# Shaping a minibinder for dihydrofolate reductase

The target is dihydrofolate reductase from Bacillota.

Target sequence: MISIIAAAAKNGVIGAGGKIPWDIPEDMAYFRRITYGGAVIMGRRTYEDIGRPLPGRFNVVVSAKMQTAPEGTALAHSLAEAVEIAGNSGRENIFLCGGAAVYREGLAFADRIYLTVLDKEYSGDVYFPEFSEKEFRLTSYERCDSAPITFCIYDKCRLR

Starting minibinder: MLGMSREEFREIFLFALRKFGVKLSPEKAEEVLKILFSDFENFESFKSLRDLADTFYEQVKPIGGVDKRDATRIVERVYLMVDPPN

Computed backbone of the complex, before any changes:
């Protein structure tokens, strides 16, 4: 199963100046809970911001230009290649973890979108890509009691 | 028990300090590290990651050099990299 997992401000911002503009422990805990034991695919800049492989997950880094995989990761030169590598990892669940290019391209691969939506708008220059309500439908949402966020799940639609 | 050595935990902590621009003397950094390591060793005693982050801030506040935002960011970064028992 291939899923996108992201957090976005109410206005769709996911980044500002190459950084995540918020600090919400509840979303970090959610990210680990959802992705643990799976394969995680991230772009080079997202990986460099993290700096180390995520423990307990199979890590794939996407870069057209990198020649050598960072230690503890697999390297792919396209998202399609990354999905193939992750699919051969023995992990049942594959998570597309950003940045913006991975999310945008990932809409063609994903069966599900885990989207944490913050109550506030944030100033930023990077946005979560628009997606069609005809392709992905909101199937679950849960308001967090201790933080100004809502955990949303969108599932890929079937034709009827 | 944490799924990593004390030395590896220290490396993750120091990376977090550099990433967030937190400037501490070596002595203060060691005091903060000891607190953070103990909190993560006792991870199951906290109600949530936010509870750990808030507790950590109150413990390090008297040392100085770590404000609440940075305390939260450090805890989140370390949590991302550490495999606490749970």
């Amino acid at each position: 199963m291939i899923s996108i997992i992201a957090a976005a401000a109410k206005n769709g911002v996911i980044g500002a100046g190459g950084k995540i503009p918020w600090d919400i422990p509840e979303d970090m805990a959610y990210f680990r809970r959802i992705t643990y034991g799976g394969a995680v695919i991230m772009g080079r800049r997202t990986y460099e911001d993290i700096g180390r492989p995520l423990p307990g997950r199979f890590n794939v880094v996407v870069s057209a230009k990198m020649q050598t995989a960072p230690e503890g990761t697999a390297l792919a030169h396209s998202l399609a290649e990354a999905v193939e590598i992750a699919g051969n990892s023995g992990r049942e669940n594959i998570f597309l973890c950003g940045g913006a290019a991975v999310y945008r391209e990932g809409l063609a691969f994903a069966d599900r979108i885990y989207l944490t939506v913050l109550d506030k708008e944030y100033s930023g220059d990077v946005y979560f890509p628009e997606f069609s309500e005809k392709e992905f439908r909101l199937t679950s949402y849960e308001r967090c009691d201790s933080a100004p966020i809502t955990f949303c799940i969108y599932d890929k639609c079937r034709l009827r | 028990m944490l799924g990593m050595s004390r030395e590896e935990f220290r490396e993750i902590f120091l990376f977090a300090l550099r990433k967030f621009g937190v400037k501490l003397s070596p002595e203060k950094a060691e005091e903060v590290l000891k607190i953070l390591f103990s909190d993560f060793e006792n991870f199951e005693s906290f109600k949530s990651l936010r509870d750990l982050a808030d507790t950590f801030y109150e413990q390090v506040k008297p040392i100085g050099g770590v404000d609440k935002r940075d305390a939260t960011r450090i805890v989140e970064r370390v949590y991302l990299m550490v495999d606490p028992p749970n």

Every structure here comes from a model, and every effect on binding is predicted from those structures rather than measured.

## Helices 4 and 1 against the target

Problem: Binder E76, on helix 4, rests against target D23, P25 and M28 and hydrogen-bonds to the backbone of I24, with its negative charge close to that of D23. Is E76Y predicted to help or hurt?

Solution: It hurts badly, so the starting design remains the incumbent, the best so far. The variant cannot be placed reliably on the target, leaving no contacts to inspect. A rigid aromatic ring may be too bulky here.

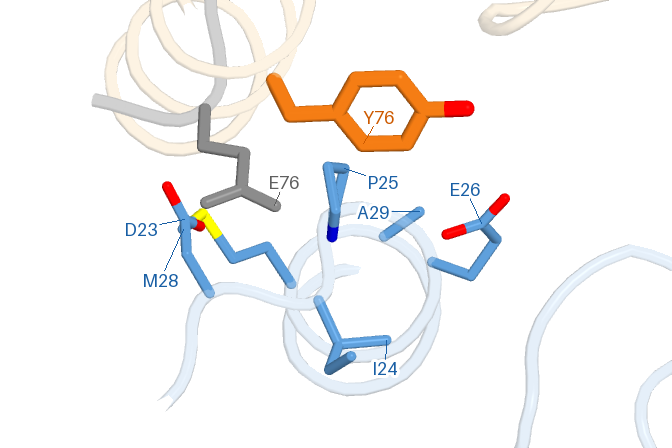
E76Y beside target D23, I24, P25 and M28, with the old side chain gray, the new one orange and target residues blue. Each close-up shows one of several predicted models, with close polar atoms joined by dashes; the text follows the consensus of the predictions, so the two can differ.

Problem: Binder A16, on helix 1, makes no lasting contact with the target. Does A16R impair predicted binding?

Solution: No, it improves it, and the variant becomes the incumbent. R16 hydrogen-bonds to the backbone of target D49 and I50 and leans on I50. Nearby, binder K19 loses its hydrogen bond and salt bridge to D49, while binder R77 trades a hydrogen bond to D49 for a salt bridge. Arginine probably supplies the reach and hydrogen-bond donors that alanine lacks.

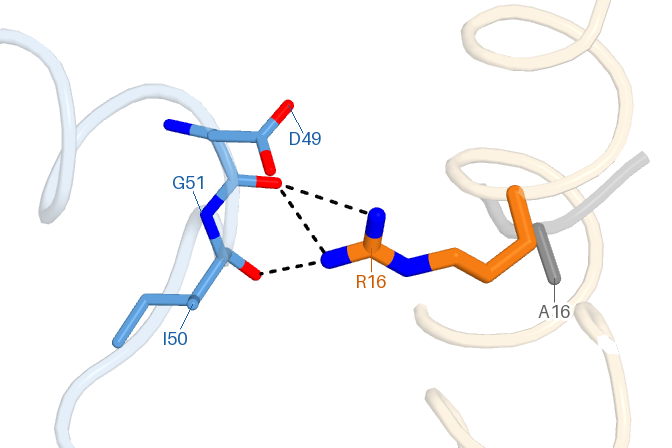
A16R beside target D49, I50 and G51.

Problem: Binder Y79, on helix 4, lies across target M28, A29 and R32. What does Y79H do to predicted affinity?

Solution: It lowers it sharply. H79 keeps only R32, and the salt bridge from binder E8 to target R52 also disappears. The smaller, more polar ring seems unable to cover the nonpolar surface of this target helix.

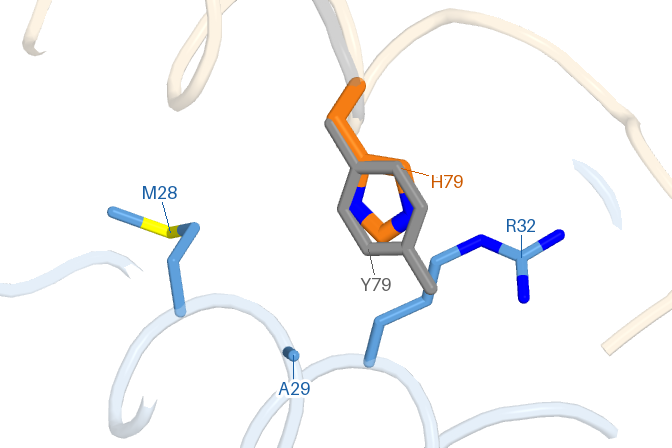
Y79H with target M28, A29 and R32.

Problem: Binder M81, on helix 4, touches target I50 and R52. Does M81V help or hurt in the model?

Solution: It helps, and joins A16R in the incumbent. V81 touches only R52, so the contacts do not explain the gain. One possibility is that a compact side chain fits more easily than flexible methionine.

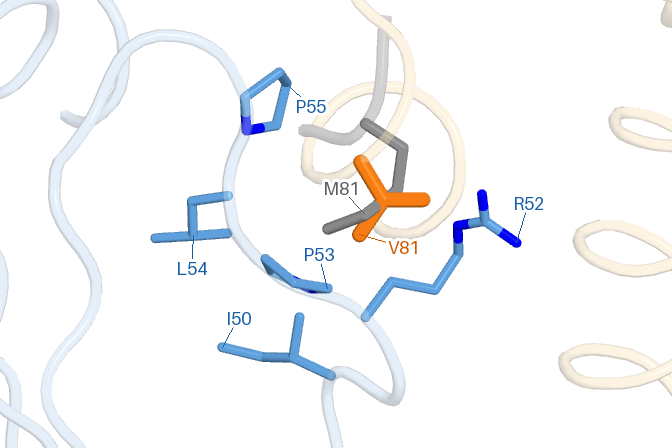
M81V near target I50, R52, P53 and L54.

Problem: Binder K19, on helix 1, now only grazes target E48 and D49, while binder Y79 covers M28, A29 and R32. Does K19Y/Y79R impair modelled binding?

Solution: Yes, severely, and the pair is dropped. No dependable bound arrangement emerges. Arginine at 79 could repel target R32, but the substitutions arrive together and neither can be blamed alone.

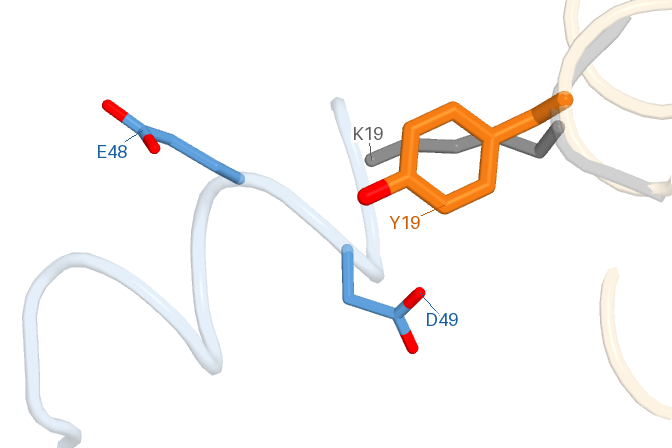
K19Y near target E48 and D49, with the variant overlaid on the earlier design's pose.

Problem: On helix 1, binder R16 hydrogen-bonds to the backbone of target D49 and I50, and binder K19 brushes E48 and D49. What does R16I/K19I do to computed affinity?

Solution: It lowers it. I16 has no lasting contact, and I19 only skims D49. Isoleucine's side chain cannot donate hydrogen bonds, which fits the earlier gain from A16R, though the change at 19 may contribute.

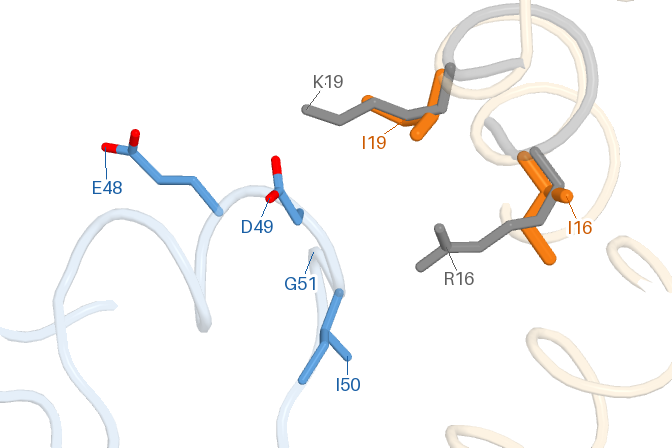
R16I/K19I beside target E48, D49, I50 and G51.

## Helix 2, the nonpolar patch and the rim

Problem: Binder F43 sits on helix 2, with no regular partner on the target. Is F43Y expected to help or hurt?

Solution: Neither, so the incumbent keeps F43. Y43 also stays clear of the target, and its added hydroxyl presumably has nothing there to engage.

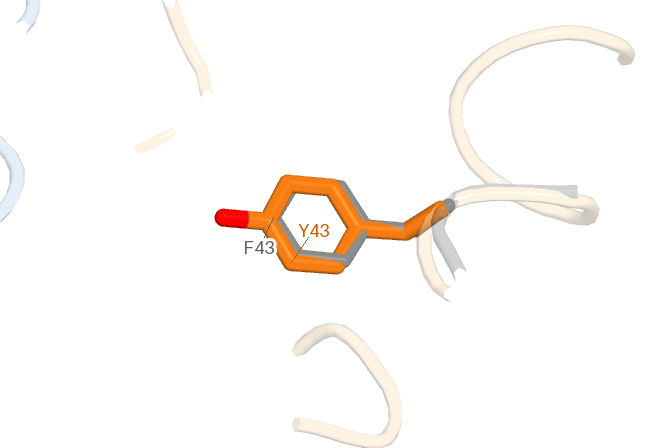
F43Y, with no target residue near enough to draw.

Problem: Binder L80, on helix 4, nestles among the hydrophobic target residues M28, F31 and L54. Does L80M impair predicted binding?

Solution: No, binding is left about intact, and L80 stays. M80 keeps M28 and L54 and exchanges F31 for I50. Elsewhere, the backbone of binder V82 gains a hydrogen bond to target R32, and binder Y79 loses A29. The patch appears to accept either nonpolar side chain.

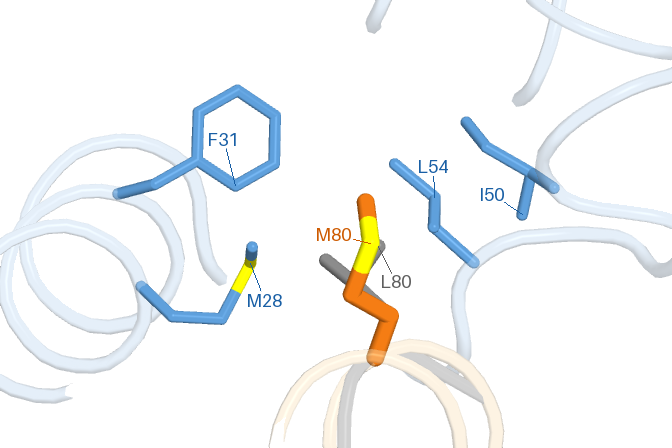
L80M among target M28, F31, I50 and L54.

Problem: Binder K19 lightly touches target E48 and D49, and binder P84, in the tail after helix 4, just reaches R32. What does K19R/P84G do to modelled affinity?

Solution: It leaves it essentially unchanged, and the pair is not kept. R19 forms a salt bridge with D49, G84 still skims R32, and the backbone of binder V82 hydrogen-bonds to R32. Such polar contacts may only repay the cost of displacing water.

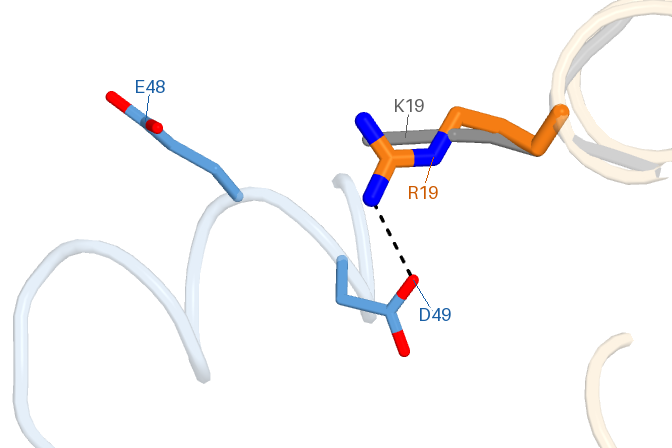
K19R beside target E48 and D49.

## Around the target's D23 loop and P25 helix

Problem: Binder E11, on helix 1, grazes target R52. Binder R50, on helix 3, rests on target P25 and E26 and forms a salt bridge with E26. Is E11D/R50I predicted to help or hurt?

Solution: It hurts a great deal. I50 still meets P25 and E26 but cannot pair charges, D11 has no steady partner, and binder L49 loses target M28. The missing salt bridge is a plausible cause, although this variant does not isolate it.

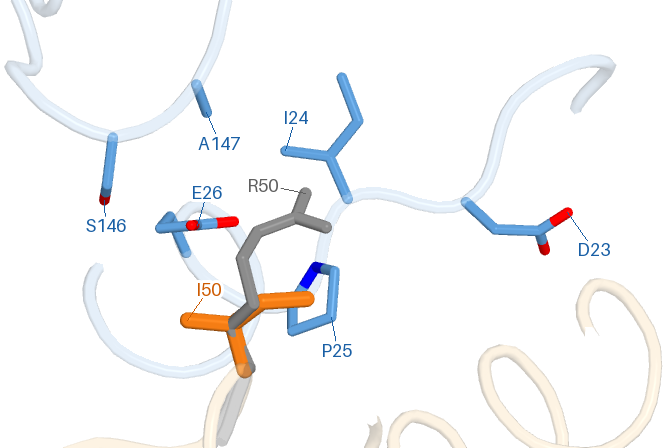
R50I near target D23, I24, P25 and E26.

Problem: In the incumbent, binder E76 contacts target D23, I24, P25 and M28 and retains its hydrogen bond to the I24 backbone. Does E76F impair computed binding?

Solution: Yes, greatly. F76 touches D23, P25 and M28 but loses I24. Binder L49 and Y79 both lose M28, and binder T72 loses P25, although the backbone of binder V82 gains a hydrogen bond to R32. Together with E76Y, this suggests that an aromatic ring crowds its neighbors off the target.

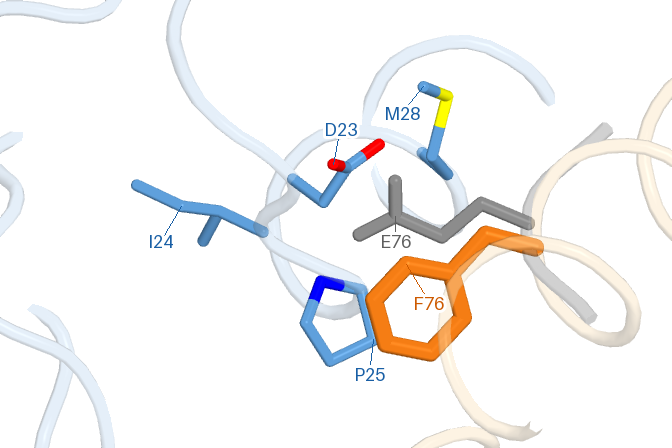
E76F with target D23, I24, P25 and M28.

Problem: On helix 4, binder R73 lies against target D23, and binder V81 against target R52. What does R73E/V81A do to predicted affinity?

Solution: It lowers it steeply, and the model finds no trustworthy placement for the binder. Glutamate could repel D23, and alanine could be too short to support R52. Either or both may be responsible.

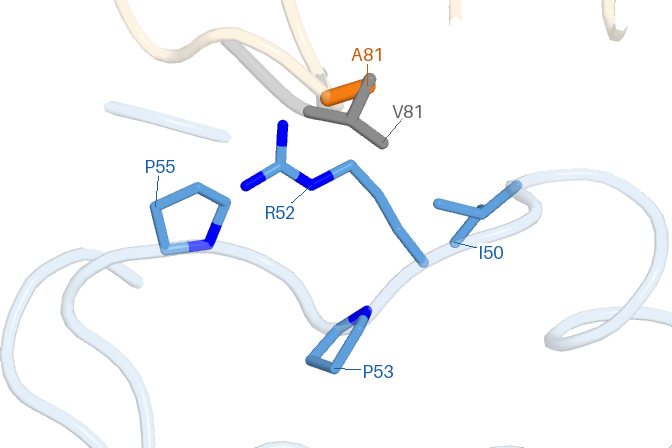
V81A near target I50, R52, P53 and P55.

Problem: Binder E76 contacts target D23, I24, P25 and M28, holding its acid group near that of D23. Binder N86, at the end of the tail, brushes R32. Does E76M/N86R help or hurt in the model?

Solution: It helps, and both substitutions enter the incumbent. M76 meets the same target residues without the hydrogen bond or the like-charge pairing, while R86 has no lasting contact. A flexible, neutral chain probably fills the site while relieving repulsion, though N86R may share the credit. The hydrogen bond to I24 appears dispensable, which points to shape as the trouble with the aromatic rings.

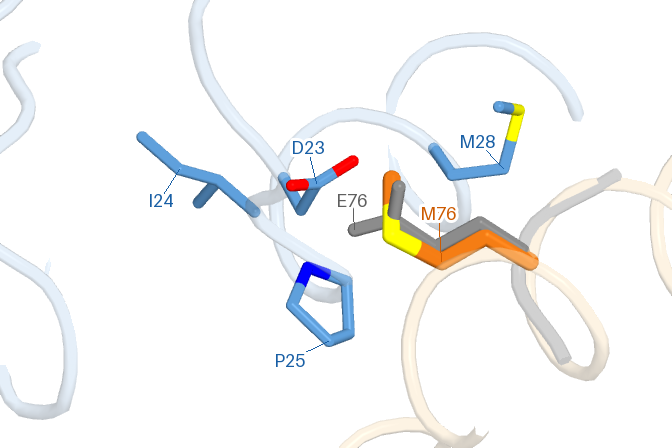
E76M beside target D23, I24, P25 and M28.

Problem: Binder R73 touches target D23, and binder Y79 spans M28, A29 and R32. Does R73L/Y79R impair predicted binding?

Solution: Yes, it does. L73 reaches target I20 as well as D23, and binder T72 picks up D23. However, R79 loses M28 and A29 and brings a positive charge close to R32. The lost coverage echoes Y79H, making position 79 the likelier source of trouble without clearing R73L.

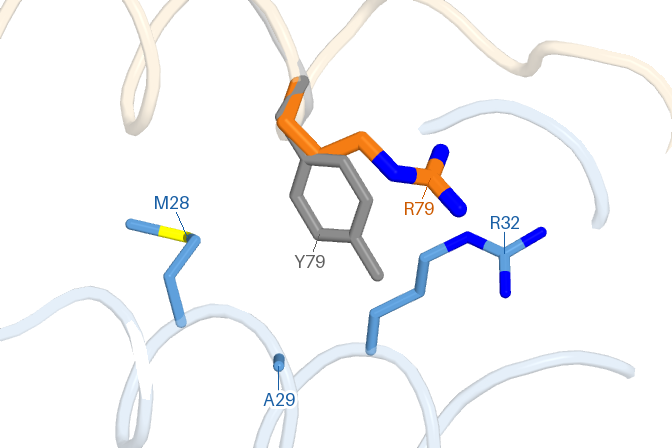
Y79R with target M28, A29 and R32.

## The flanking helices and the tail

Problem: In the current incumbent, binder K19 again forms a salt bridge with target D49, while binder R86 has no regular partner. What does K19L/R86Q do to expected affinity?

Solution: It leaves it about the same, and the incumbent stands. L19 only grazes D49, Q86 brushes target R32, and binder R16 loses its hydrogen bond to the D49 backbone. As with K19R/P84G, a salt bridge from position 19 seems to matter little.

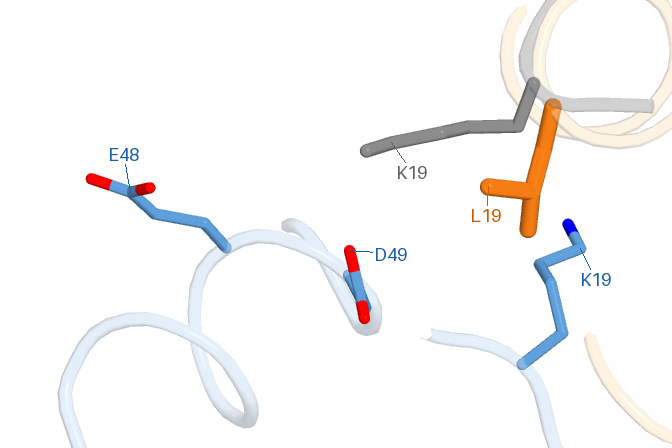
Binder K19L near target E48, D49 and the target's own K19.

Problem: Binder D83, in the tail, forms a salt bridge with target R32, hydrogen-bonds to Y36, and rests against Y36 and P55. Is D83L predicted to help or hurt?

Solution: Neither, and D83 is retained. L83 gives up the polar interactions but stays against Y36 and P55. Nonpolar contact with those rings may make up the difference.

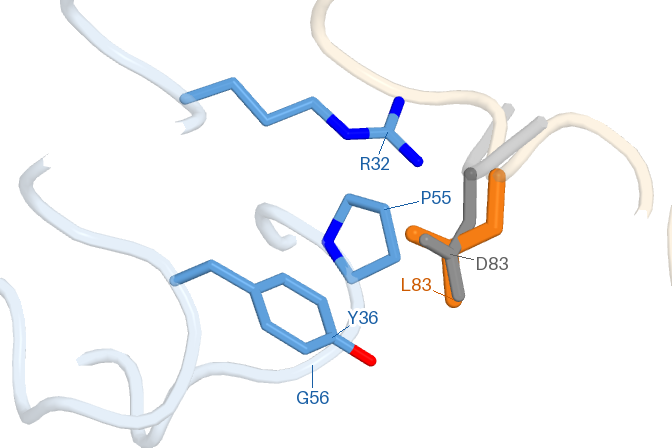
D83L beside target R32, Y36, P55 and G56.

Problem: Binder I12, on helix 1, leans on target R52. Binder L49, on helix 3, covers target P25 and M28. Does I12T/L49I impair modelled binding?

Solution: Yes, by a wide margin. T12 hydrogen-bonds to R52 in place of the nonpolar contact, and I49 keeps P25 but loses M28. The new bond apparently cannot offset the lost packing, though the cost cannot be divided between the substitutions.

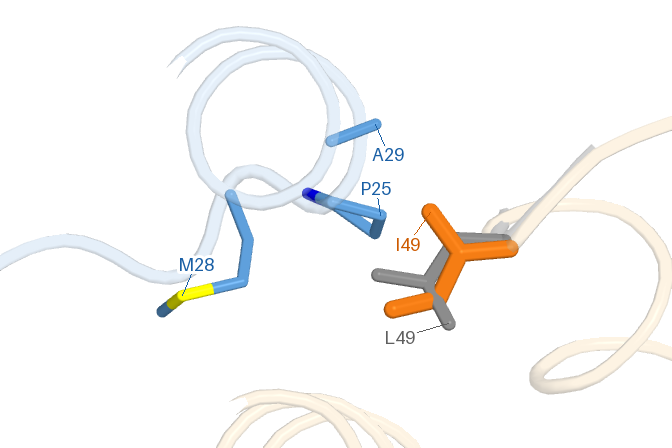
L49I near target P25, M28 and A29.

Problem: Binder K34, on helix 2, has no persistent contact with the target. What does K34R do to computed affinity?

Solution: It leaves it much as it was, and K34 stays. R34 is also out of contact, so little effect is expected from a swap that preserves charge. Binder K19 loses its salt bridge to target D49 at no evident cost.

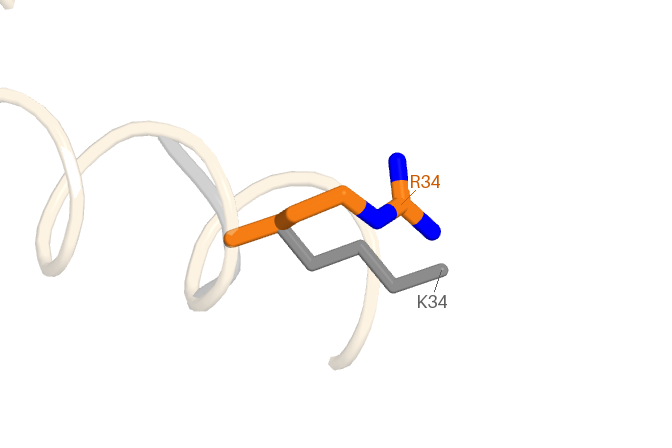
K34R, with no target residue close enough to show.

## What this target wants from a binder

The best design carries A16R/E76M/M81V/N86R. It is predicted to bind far better than the starting design, and its interface is modelled with confidence.

Final sequence: MLGMSREEFREIFLFRLRKFGVKLSPEKAEEVLKILFSDFENFESFKSLRDLADTFYEQVKPIGGVDKRDATRIVMRVYLVVDPPR

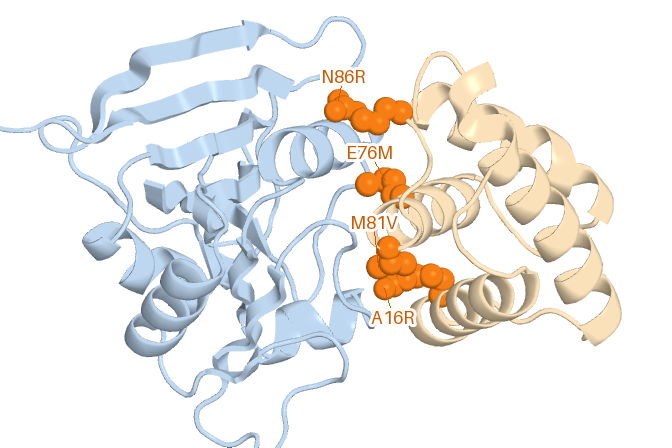
The final complex, with the target pale blue, the binder pale orange and side chains that differ from the start as orange spheres.

The predictions favor a largely nonpolar center on binder helix 4. Position 76 seems best served by a flexible, neutral side chain such as methionine, lying across target D23, I24, P25 and M28. Position 79 favors tyrosine over M28, A29 and R32. Leucine and methionine both suit position 80, against M28 and L54, and valine is preferred to methionine at 81, beside R52.

Around that center, the predictions favor arginine at binder position 16, long enough to hydrogen-bond to the backbone of target D49 and I50. They also support keeping binder I12 on target R52, L49 on P25 and M28, and the positive R50 and R73 beside the acidic E26 and D23, although that evidence comes from paired substitutions. Binder positions 19, 34, 43, 83, 84 and 86 each accept at least one change with little predicted effect.

The changes to avoid, by these predictions, are aromatic rings at 76 and histidine or arginine at 79. Placing like charges beside target D23 or R32 also looks risky. The most consistent warning is lost contact with target M28: every variant in which a binder residue lets go of it is predicted to bind less well.